# Designing a minibinder for a Bacteroidota response regulator

The target, from a Bacteroidota response regulator transcription factor: MKKSICIVEDDAGIRDIIGYILEDDSYNVQLCSSAKEFNAIISVSVPDVVVFDIMLPDGNGIELCKEMKDRGNTSSVPVLLMSAHSRPDEAMESGCADAFISKPFDIDYFKDKVTSYLAG

The starting design, a 94-residue minibinder: QKKKELTETANEQLENFIKAIARKIKKKIENGDDDIDEFIKKYAKRLKDFFEKYGPGFDKSLLKLLKDFFKELVKISGDPEAKKFLKELEKEAQ

Folding the sequences together gives this model.
Amino acid sequence: MKKSICIVEDDAGIRDIIGYILEDDSYNVQLCSSAKEFNAIISVSVPDVVVFDIMLPDGNGIELCKEMKDRGNTSSVPVLLMSAHSRPDEAMESGCADAFISKPFDIDYFKDKVTSYLAG
Amino acid sequence: QKKKELTETANEQLENFIKAIARKIKKKIENGDDDIDEFIKKYAKRLKDFFEKYGPGFDKSLLKLLKDFFKELVKISGDPEAKKFLKELEKEAQ
Repeated sequence: MKKSICIVEDDAGIRDIIGYILEDDSYNVQLCSSAKEFNAIISVSVPDVVVFDIMLPDGNGIELCKEMKDRGNTSSVPVLLMSAHSRPDEAMESGCADAFISKPFDIDYFKDKVTSYLAG
Repeated sequence: QKKKELTETANEQLENFIKAIARKIKKKIENGDDDIDEFIKKYAKRLKDFFEKYGPGFDKSLLKLLKDFFKELVKISGDPEAKKFLKELEKEAQ
């Protein structure tokens, strides 16, 4: 089975750009627009890495990260947080996420950072 | 009406994306990579498709950047689809 990346980003334009950045035959990408959509996917499959926008219309990416880390079947899944606001302190103080990405992001940095968690 | 708006953040992200693609093309020219025409064709199509979906939401700065980018693509490759789209962009920038 190919490795899988799950992206949760409510901005349709940014979500489409992420799709372009991550397009690759070596892994699968699932693009979600909301916490509800992510929760539906996680209920039937466990991704190899997840990226959450912190601010979602129906939730908070930090809280989704905490929920994943509290569940045995998802607690080892790497989680990255992303935000348009430049202070990573909130994400780092939570102790939850493995990395933080500020928007706007460099495309090579984003791809390299996210795909580095697929090694293994 | 079915106008799709880009957020300010999405405009900034697309600017970064276009600039990064331009840098990759410059590097491919400098390195003499033999896939440059295929690379240009791929990203010209992606950016054209993005503009068709979100074009009403592009600010003037982003439109100018996209136009300048396509001017360079046509200069480098002569791709007919890129040339056709550049003419469309020149009308929008007016």

The site includes a target helix carrying Gly13, Ile14, Asp16, Ile17 and Tyr20, and a neighboring stretch with Pro104, Phe105 and Ile107. The binder's first helix spans both, while its second lies along the target helix. Every structure and outcome here is computed rather than measured.

Each mutant is built on and compared with the working design, the best so far. Changes are always in the binder.

## 1. Asn16→Asp and Phe17→Leu

Asn16 rests on target Pro104, and Phe17 on target Ile17, Tyr20, Ile21 and Ile107. What do an acid and a smaller hydrophobe do here?

Prediction: The mutant comes out behind. Leu17 keeps only Ile107, and the new aspartate hardly reaches the target. Thinner packing or the added charge could be responsible.

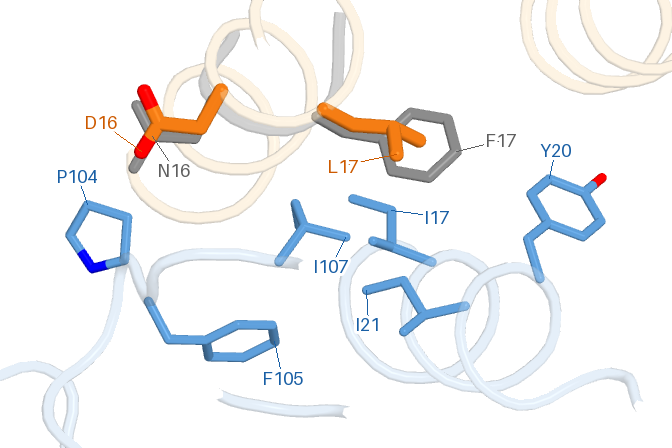
Phe17→Leu and Asn16→Asp, with old side chains gray, new ones orange and target Ile17, Tyr20, Pro104 and Ile107 blue. The close-ups each come from a single predicted structure, whose polar contacts are dashed; the text follows the consensus of the predictions, so the two can differ.

## 2. Gln13→Trp, Ala20→Phe and Ile21→Met

Gln13 packs against target Ile17, Pro104 and Phe105 and hydrogen-bonds to the Phe105 backbone. Ala20 touches target Ile107, which binder Ile21 grazes. How does more bulk fare?

Prediction: Computed binding goes down sharply. Trp13 reaches more hydrophobic residues but forfeits the hydrogen bond, Phe20 adds target Asp108, and Met21 makes no lasting contact. Binder Phe17 loses Ile107, suggesting that the rings disturb the fit.

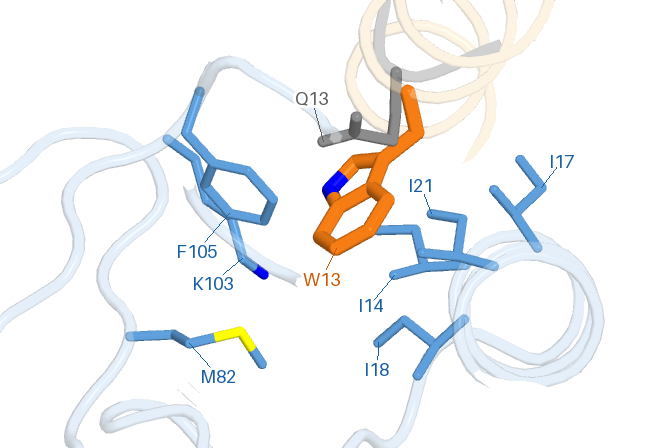
Gln13→Trp among target Ile14, Ile17, Ile21 and Phe105.

## 3. Leu14→Gln, Asp49→Glu and Lys53→Leu

Leu14 touches target Ile17, Asp49 has no steady partner, and Lys53 forms a salt bridge with target Asp16. What follows from rearranging these polar groups?

Prediction: The mutant scores far below the working design. Gln14 still meets Ile17, Glu49 stays unpaired, and Leu53 cannot form the bridge. Losing that charge pair and putting an amide against a hydrophobe may both be costly.

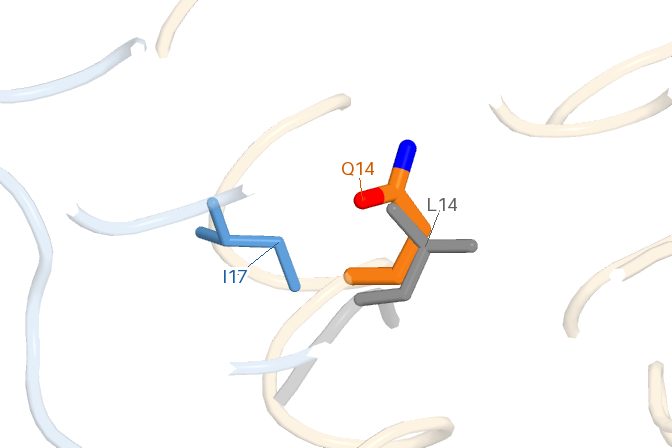
Leu14→Gln beside target Ile17.

## 4. Thr7→Arg, Phe17→Lys and Lys24→Val

Thr7 hydrogen-bonds to target Asp11, Phe17 covers the hydrophobic patch around target Ile17, and Lys24 touches target Ile107 and pairs with Asp108. What happens when the positive charges are redistributed?

Prediction: The changes are predicted to impair binding severely, and no reliable pose emerges. Burying lysine among hydrophobic side chains is a plausible cause.

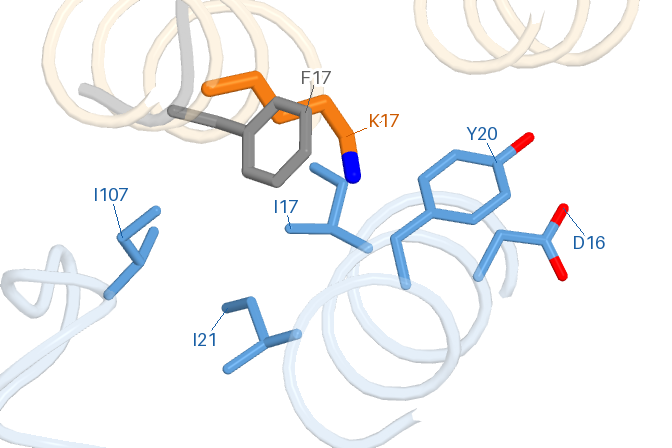
Phe17→Lys laid onto the working design's pose, near target Ile17, Tyr20, Ile21 and Ile107.

## 5. Gln13→Met, Arg23→Gln and Tyr54→Asn

Gln13 bonds to the target's Phe105 backbone, and Arg23 pairs with target Asp106. Tyr54 lies over target Ala12, Gly13 and Asp16, hydrogen-bonding to Asp16 and the Ala12 backbone. How do the replacements compare?

Prediction: Computed binding goes down. Met13 packs more widely without the hydrogen bond, Gln23 disengages, and Asn54 only brushes Asp16. The extra packing apparently cannot repay what is lost.

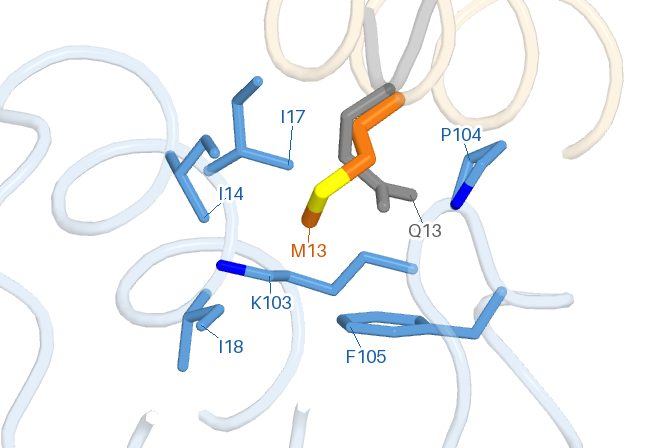
Gln13→Met with target Ile14, Ile17, Pro104 and Phe105.

## 6. Thr7→Val and Leu14→Asp

Thr7 hydrogen-bonds to target Asp11, and Leu14 leans on target Ile17. What if one loses its hydroxyl and the other gains a charge?

Prediction: This mutant falls far behind, with no dependable placement on the target. Valine cannot make the side-chain bond, and aspartate probably suits an isoleucine neighbor poorly.

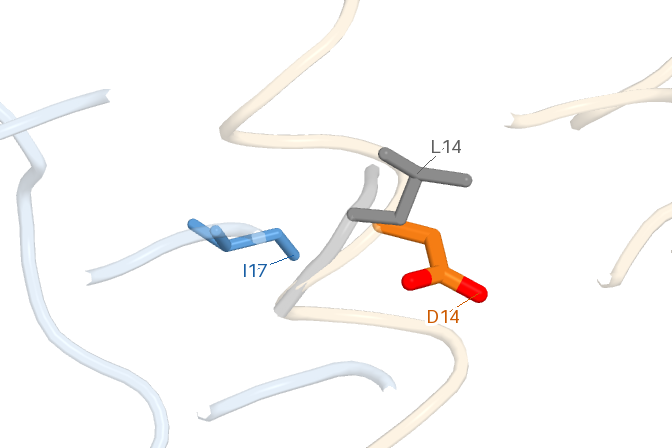
Leu14→Asp next to target Ile17.

## 7. Gln13→Trp, Asn16→Phe and Arg46→Met

Gln13 bonds to the target's Phe105 backbone, and Asn16 touches target Pro104. Arg46 packs and hydrogen-bonds with target Tyr20 and pairs with Glu23. What does a more hydrophobic face do?

Prediction: It is predicted to weaken binding greatly. Trp13 again lacks the backbone bond, Phe16 stays on Pro104, and Met46 keeps only Tyr20 packing. Added hydrophobic surface alone seems insufficient.

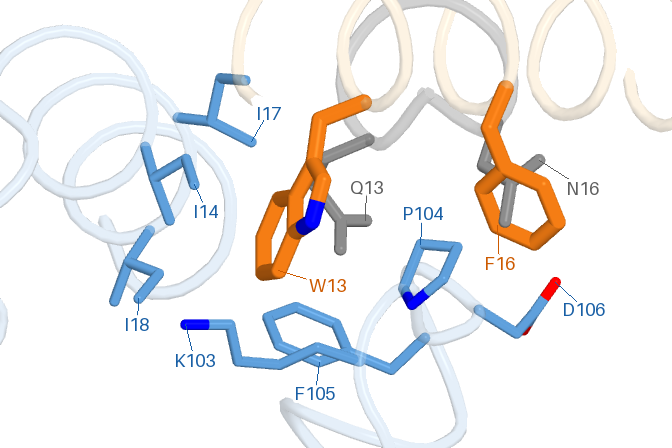
Gln13→Trp and Asn16→Phe near target Ile14, Ile17, Pro104 and Phe105.

## 8. Arg23→Lys and Arg46→Phe

Arg23 pairs with target Asp106, while Arg46 engages target Tyr20 and Glu23. What comes of replacing both arginines?

Prediction: The mutant comes out ahead and becomes the working design. Both salt bridges disappear, but Phe46 packs against Tyr20 and target Ile17, and binder Lys42 and Tyr43 now meet Tyr20 too. An aromatic ring probably suits this hydrophobic surface, though Lys23 may contribute despite having no steady contact.

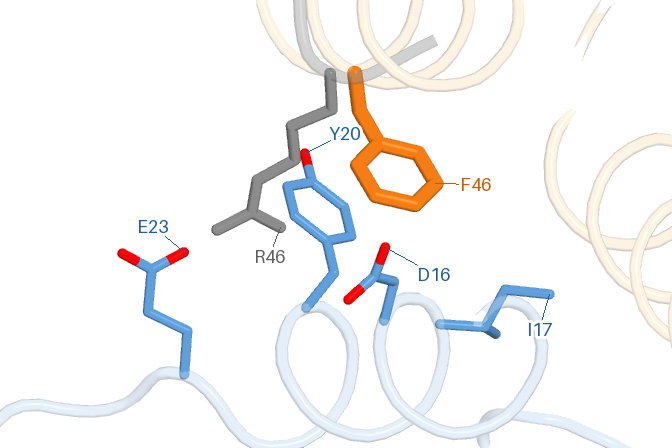
Arg46→Phe with target Asp16, Ile17, Tyr20 and Glu23.

## 9. Glu12→Ala and Lys42→Arg

Glu12 touches target Pro104, and Lys42 packs on target Tyr20 and makes a backbone hydrogen bond with it. How much do these side chains matter?

Prediction: Computed binding is essentially unchanged, so the working design stays. Ala12 still touches Pro104, and Arg42 keeps the bond without the packing. Neither contact appears to need the original side chain.

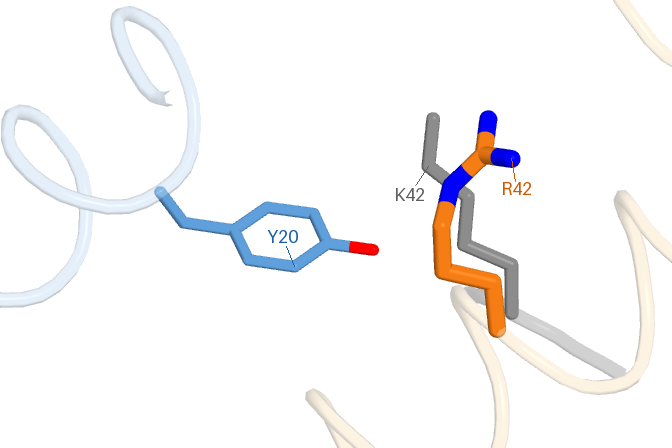
Lys42→Arg beside target Tyr20.

## 10. Lys24→Glu, Tyr43→Met and Phe46→Met

Lys24 pairs with target Asp108, Tyr43 touches target Tyr20, and Phe46 spans target Ile17 and Tyr20. What do a reversed charge and two flexible chains bring?

Prediction: The mutant scores below the working design. Both methionines reach Tyr20, but Met46 misses Ile17, and Glu24 has no partner. Losing the ring at 46 may matter, as may placing an acid near Asp108.

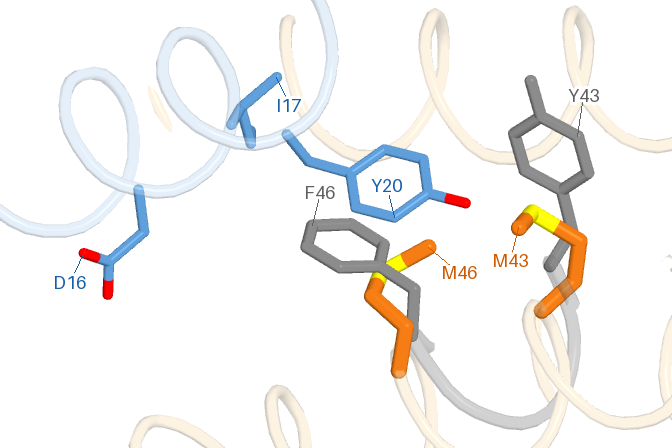
Phe46→Met and Tyr43→Met with target Asp16, Ile17 and Tyr20.

## 11. Phe46→Leu, Phe50→Asn and Lys53→Gln

Phe46 covers target Ile17 and Tyr20, Phe50 covers target Gly13, Asp16 and Ile17, and Lys53 pairs with Asp16. How does the second helix respond to smaller residues?

Prediction: Computed binding goes down steeply. Leu46 retains only Tyr20, Asn50 skims Gly13, and Gln53 loses the bridge. Much of this helix's hold on the target is gone, which likely explains the drop.

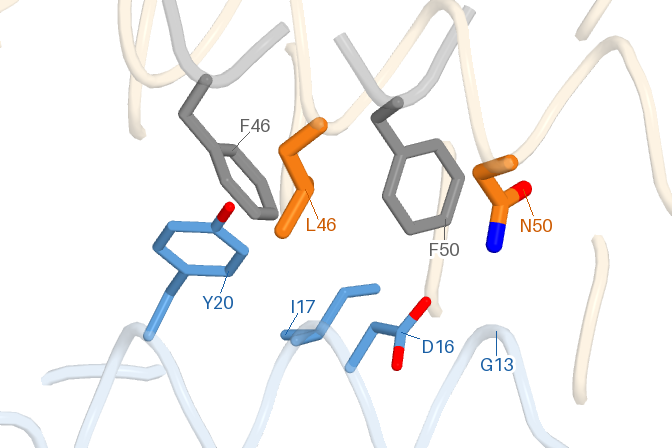
Phe50→Asn and Phe46→Leu facing target Gly13, Asp16, Ile17 and Tyr20.

## 12. Ala10→Lys, Phe17→Tyr and Phe50→Asn

Ala10 sits against target Ile14, Phe17 against target Tyr20 and Ile107, and Phe50 over target Gly13, Asp16 and Ile17. What is the effect of making them all more polar?

Prediction: The mutant lands far behind, without a trustworthy pose. Lysine may crowd alanine's space, and the hydroxyl and amide may be awkward to bury.

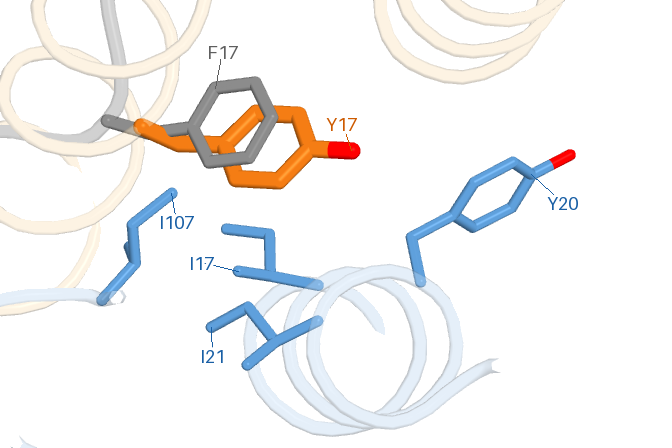
Phe17→Tyr near target Ile17, Tyr20, Ile21 and Ile107.

## 13. Phe17→Leu, Ala20→His and Tyr43→Ala

Phe17 touches target Tyr20 and Ile107, Ala20 touches Ile107, and Tyr43 touches Tyr20. What happens when two positions shrink and another grows?

Prediction: The changes are predicted to improve binding, and this becomes the working design. Leu17 keeps both partners, His20 packs on Ile107, and Ala43 largely withdraws. Binder Ile21 now reaches Tyr20 and Asn16 bonds to the target's Phe105 backbone, although the Lys24 salt bridge is lost.

Smaller side chains may let the helices settle differently. Leu17 also appeared in mutant 1, so its value may depend on its neighbors.

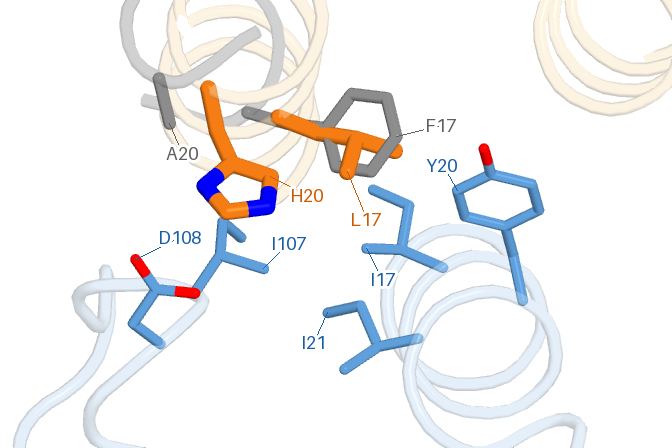
Phe17→Leu and Ala20→His with target Ile17, Tyr20, Ile107 and Asp108.

## 14. Asn16→Val, Lys42→Arg and Phe58→Ile

Asn16 bonds to the target's Phe105 backbone, Lys42 now barely reaches target Tyr20, and Phe58 has no stable target contact. Do these changes shift the balance?

Prediction: The two designs score about level, and the working design stays. Val16 trades the bond for packing on target Ile107, Arg42 engages Tyr20 and target Glu23, and Ile58 remains uninvolved. Gains and losses may cancel.

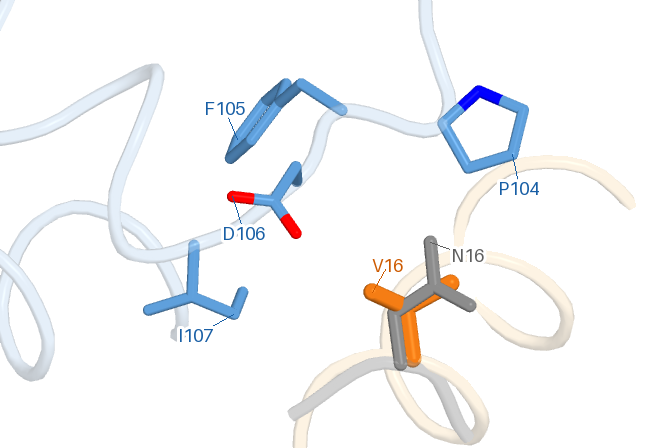
Asn16→Val beside target Pro104, Phe105, Asp106 and Ile107.

## 15. Glu12→Val, Lys42→Leu and Tyr54→Thr

Glu12 touches target Pro104, Lys42 grazes target Tyr20, and Tyr54 packs and hydrogen-bonds at target Ala12 and Asp16. How do shorter, branched side chains perform?

Prediction: They are predicted to weaken binding drastically, leaving the pose uncertain. Positions 12 and 42 tolerated other changes, so suspicion falls on Thr54, which lacks tyrosine's reach.

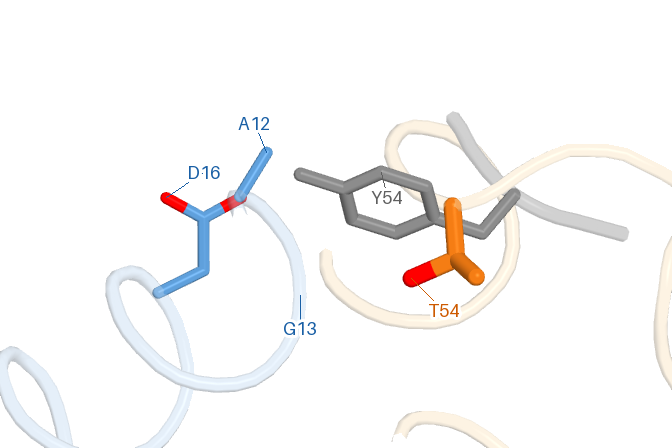
Tyr54→Thr laid onto the working design's pose, near target Ala12, Gly13 and Asp16.

## 16. Ala43→Val, Phe46→Arg and Tyr54→Asn

Ala43 grazes target Tyr20, Phe46 packs on target Asp16, Ile17 and Tyr20, and Tyr54 bonds to target Ala12 and Asp16. What results when arginine returns in this company?

Prediction: The mutant scores far below the working design. Arg46 regains target Glu23 but keeps only Tyr20 for packing, while Val43 and Asn54 scarcely touch the target. The salt bridge seems a poor exchange for both rings.

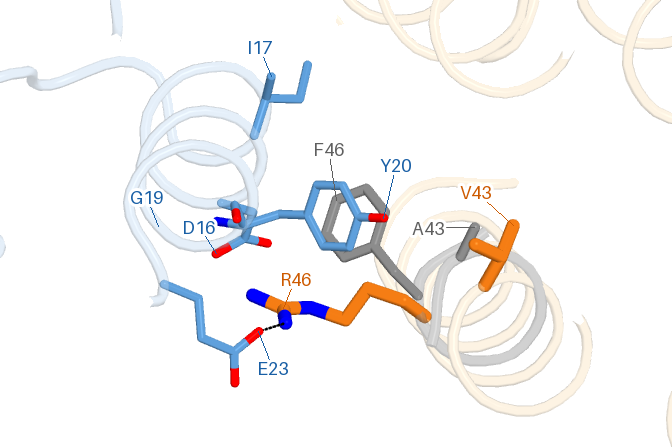
Phe46→Arg and Ala43→Val with target Asp16, Ile17, Tyr20 and Glu23.

## What this target asks of a binder

The best design is mutant 13, which carries Phe17→Leu, Ala20→His, Arg23→Lys, Tyr43→Ala and Arg46→Phe. It has a confidently modelled interface and comes out far ahead of the start in the prediction.

Its sequence: QKKKELTETANEQLENLIKHIAKKIKKKIENGDDDIDEFIKKAAKFLKDFFEKYGPGFDKSLLKLLKDFFKELVKISGDPEAKKFLKELEKEAQ

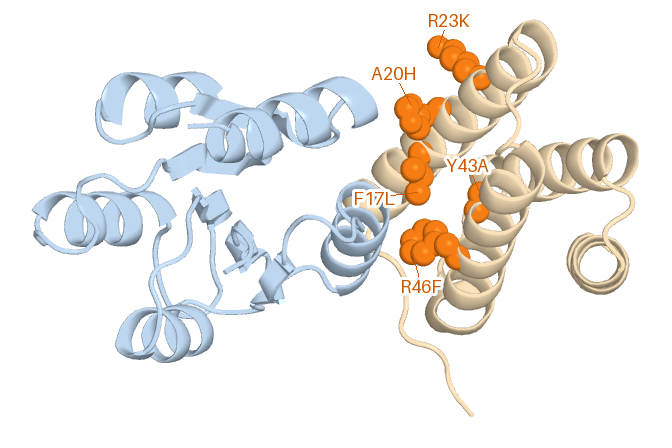
The final complex, with the target pale blue, the binder pale orange and side chains that differ from the start as orange spheres.

Because changes came in groups, each position's role is inferred. On the binder's second helix, the predictions favor aromatic Phe46, Phe50 and Tyr54 along the target helix from Ala12 to Tyr20, with positive Lys53 at target Asp16.

On the first helix, they favor Gln13 bonding to the target's Phe105 backbone, hydrophobic Leu14 and Leu17, a small residue at 10, and His20 against target Ile107. Just before that helix, Thr7 offers a hydroxyl to target Asp11. Binder positions 12, 16, 42 and 58 accept some variation, and the salt bridges from 23, 24 and 46 appear dispensable.

The predictions argue against charge at 14 or 17, large hydrophobes at 13, a neutral residue at 53, and giving up the rings at 46, 50 and 54.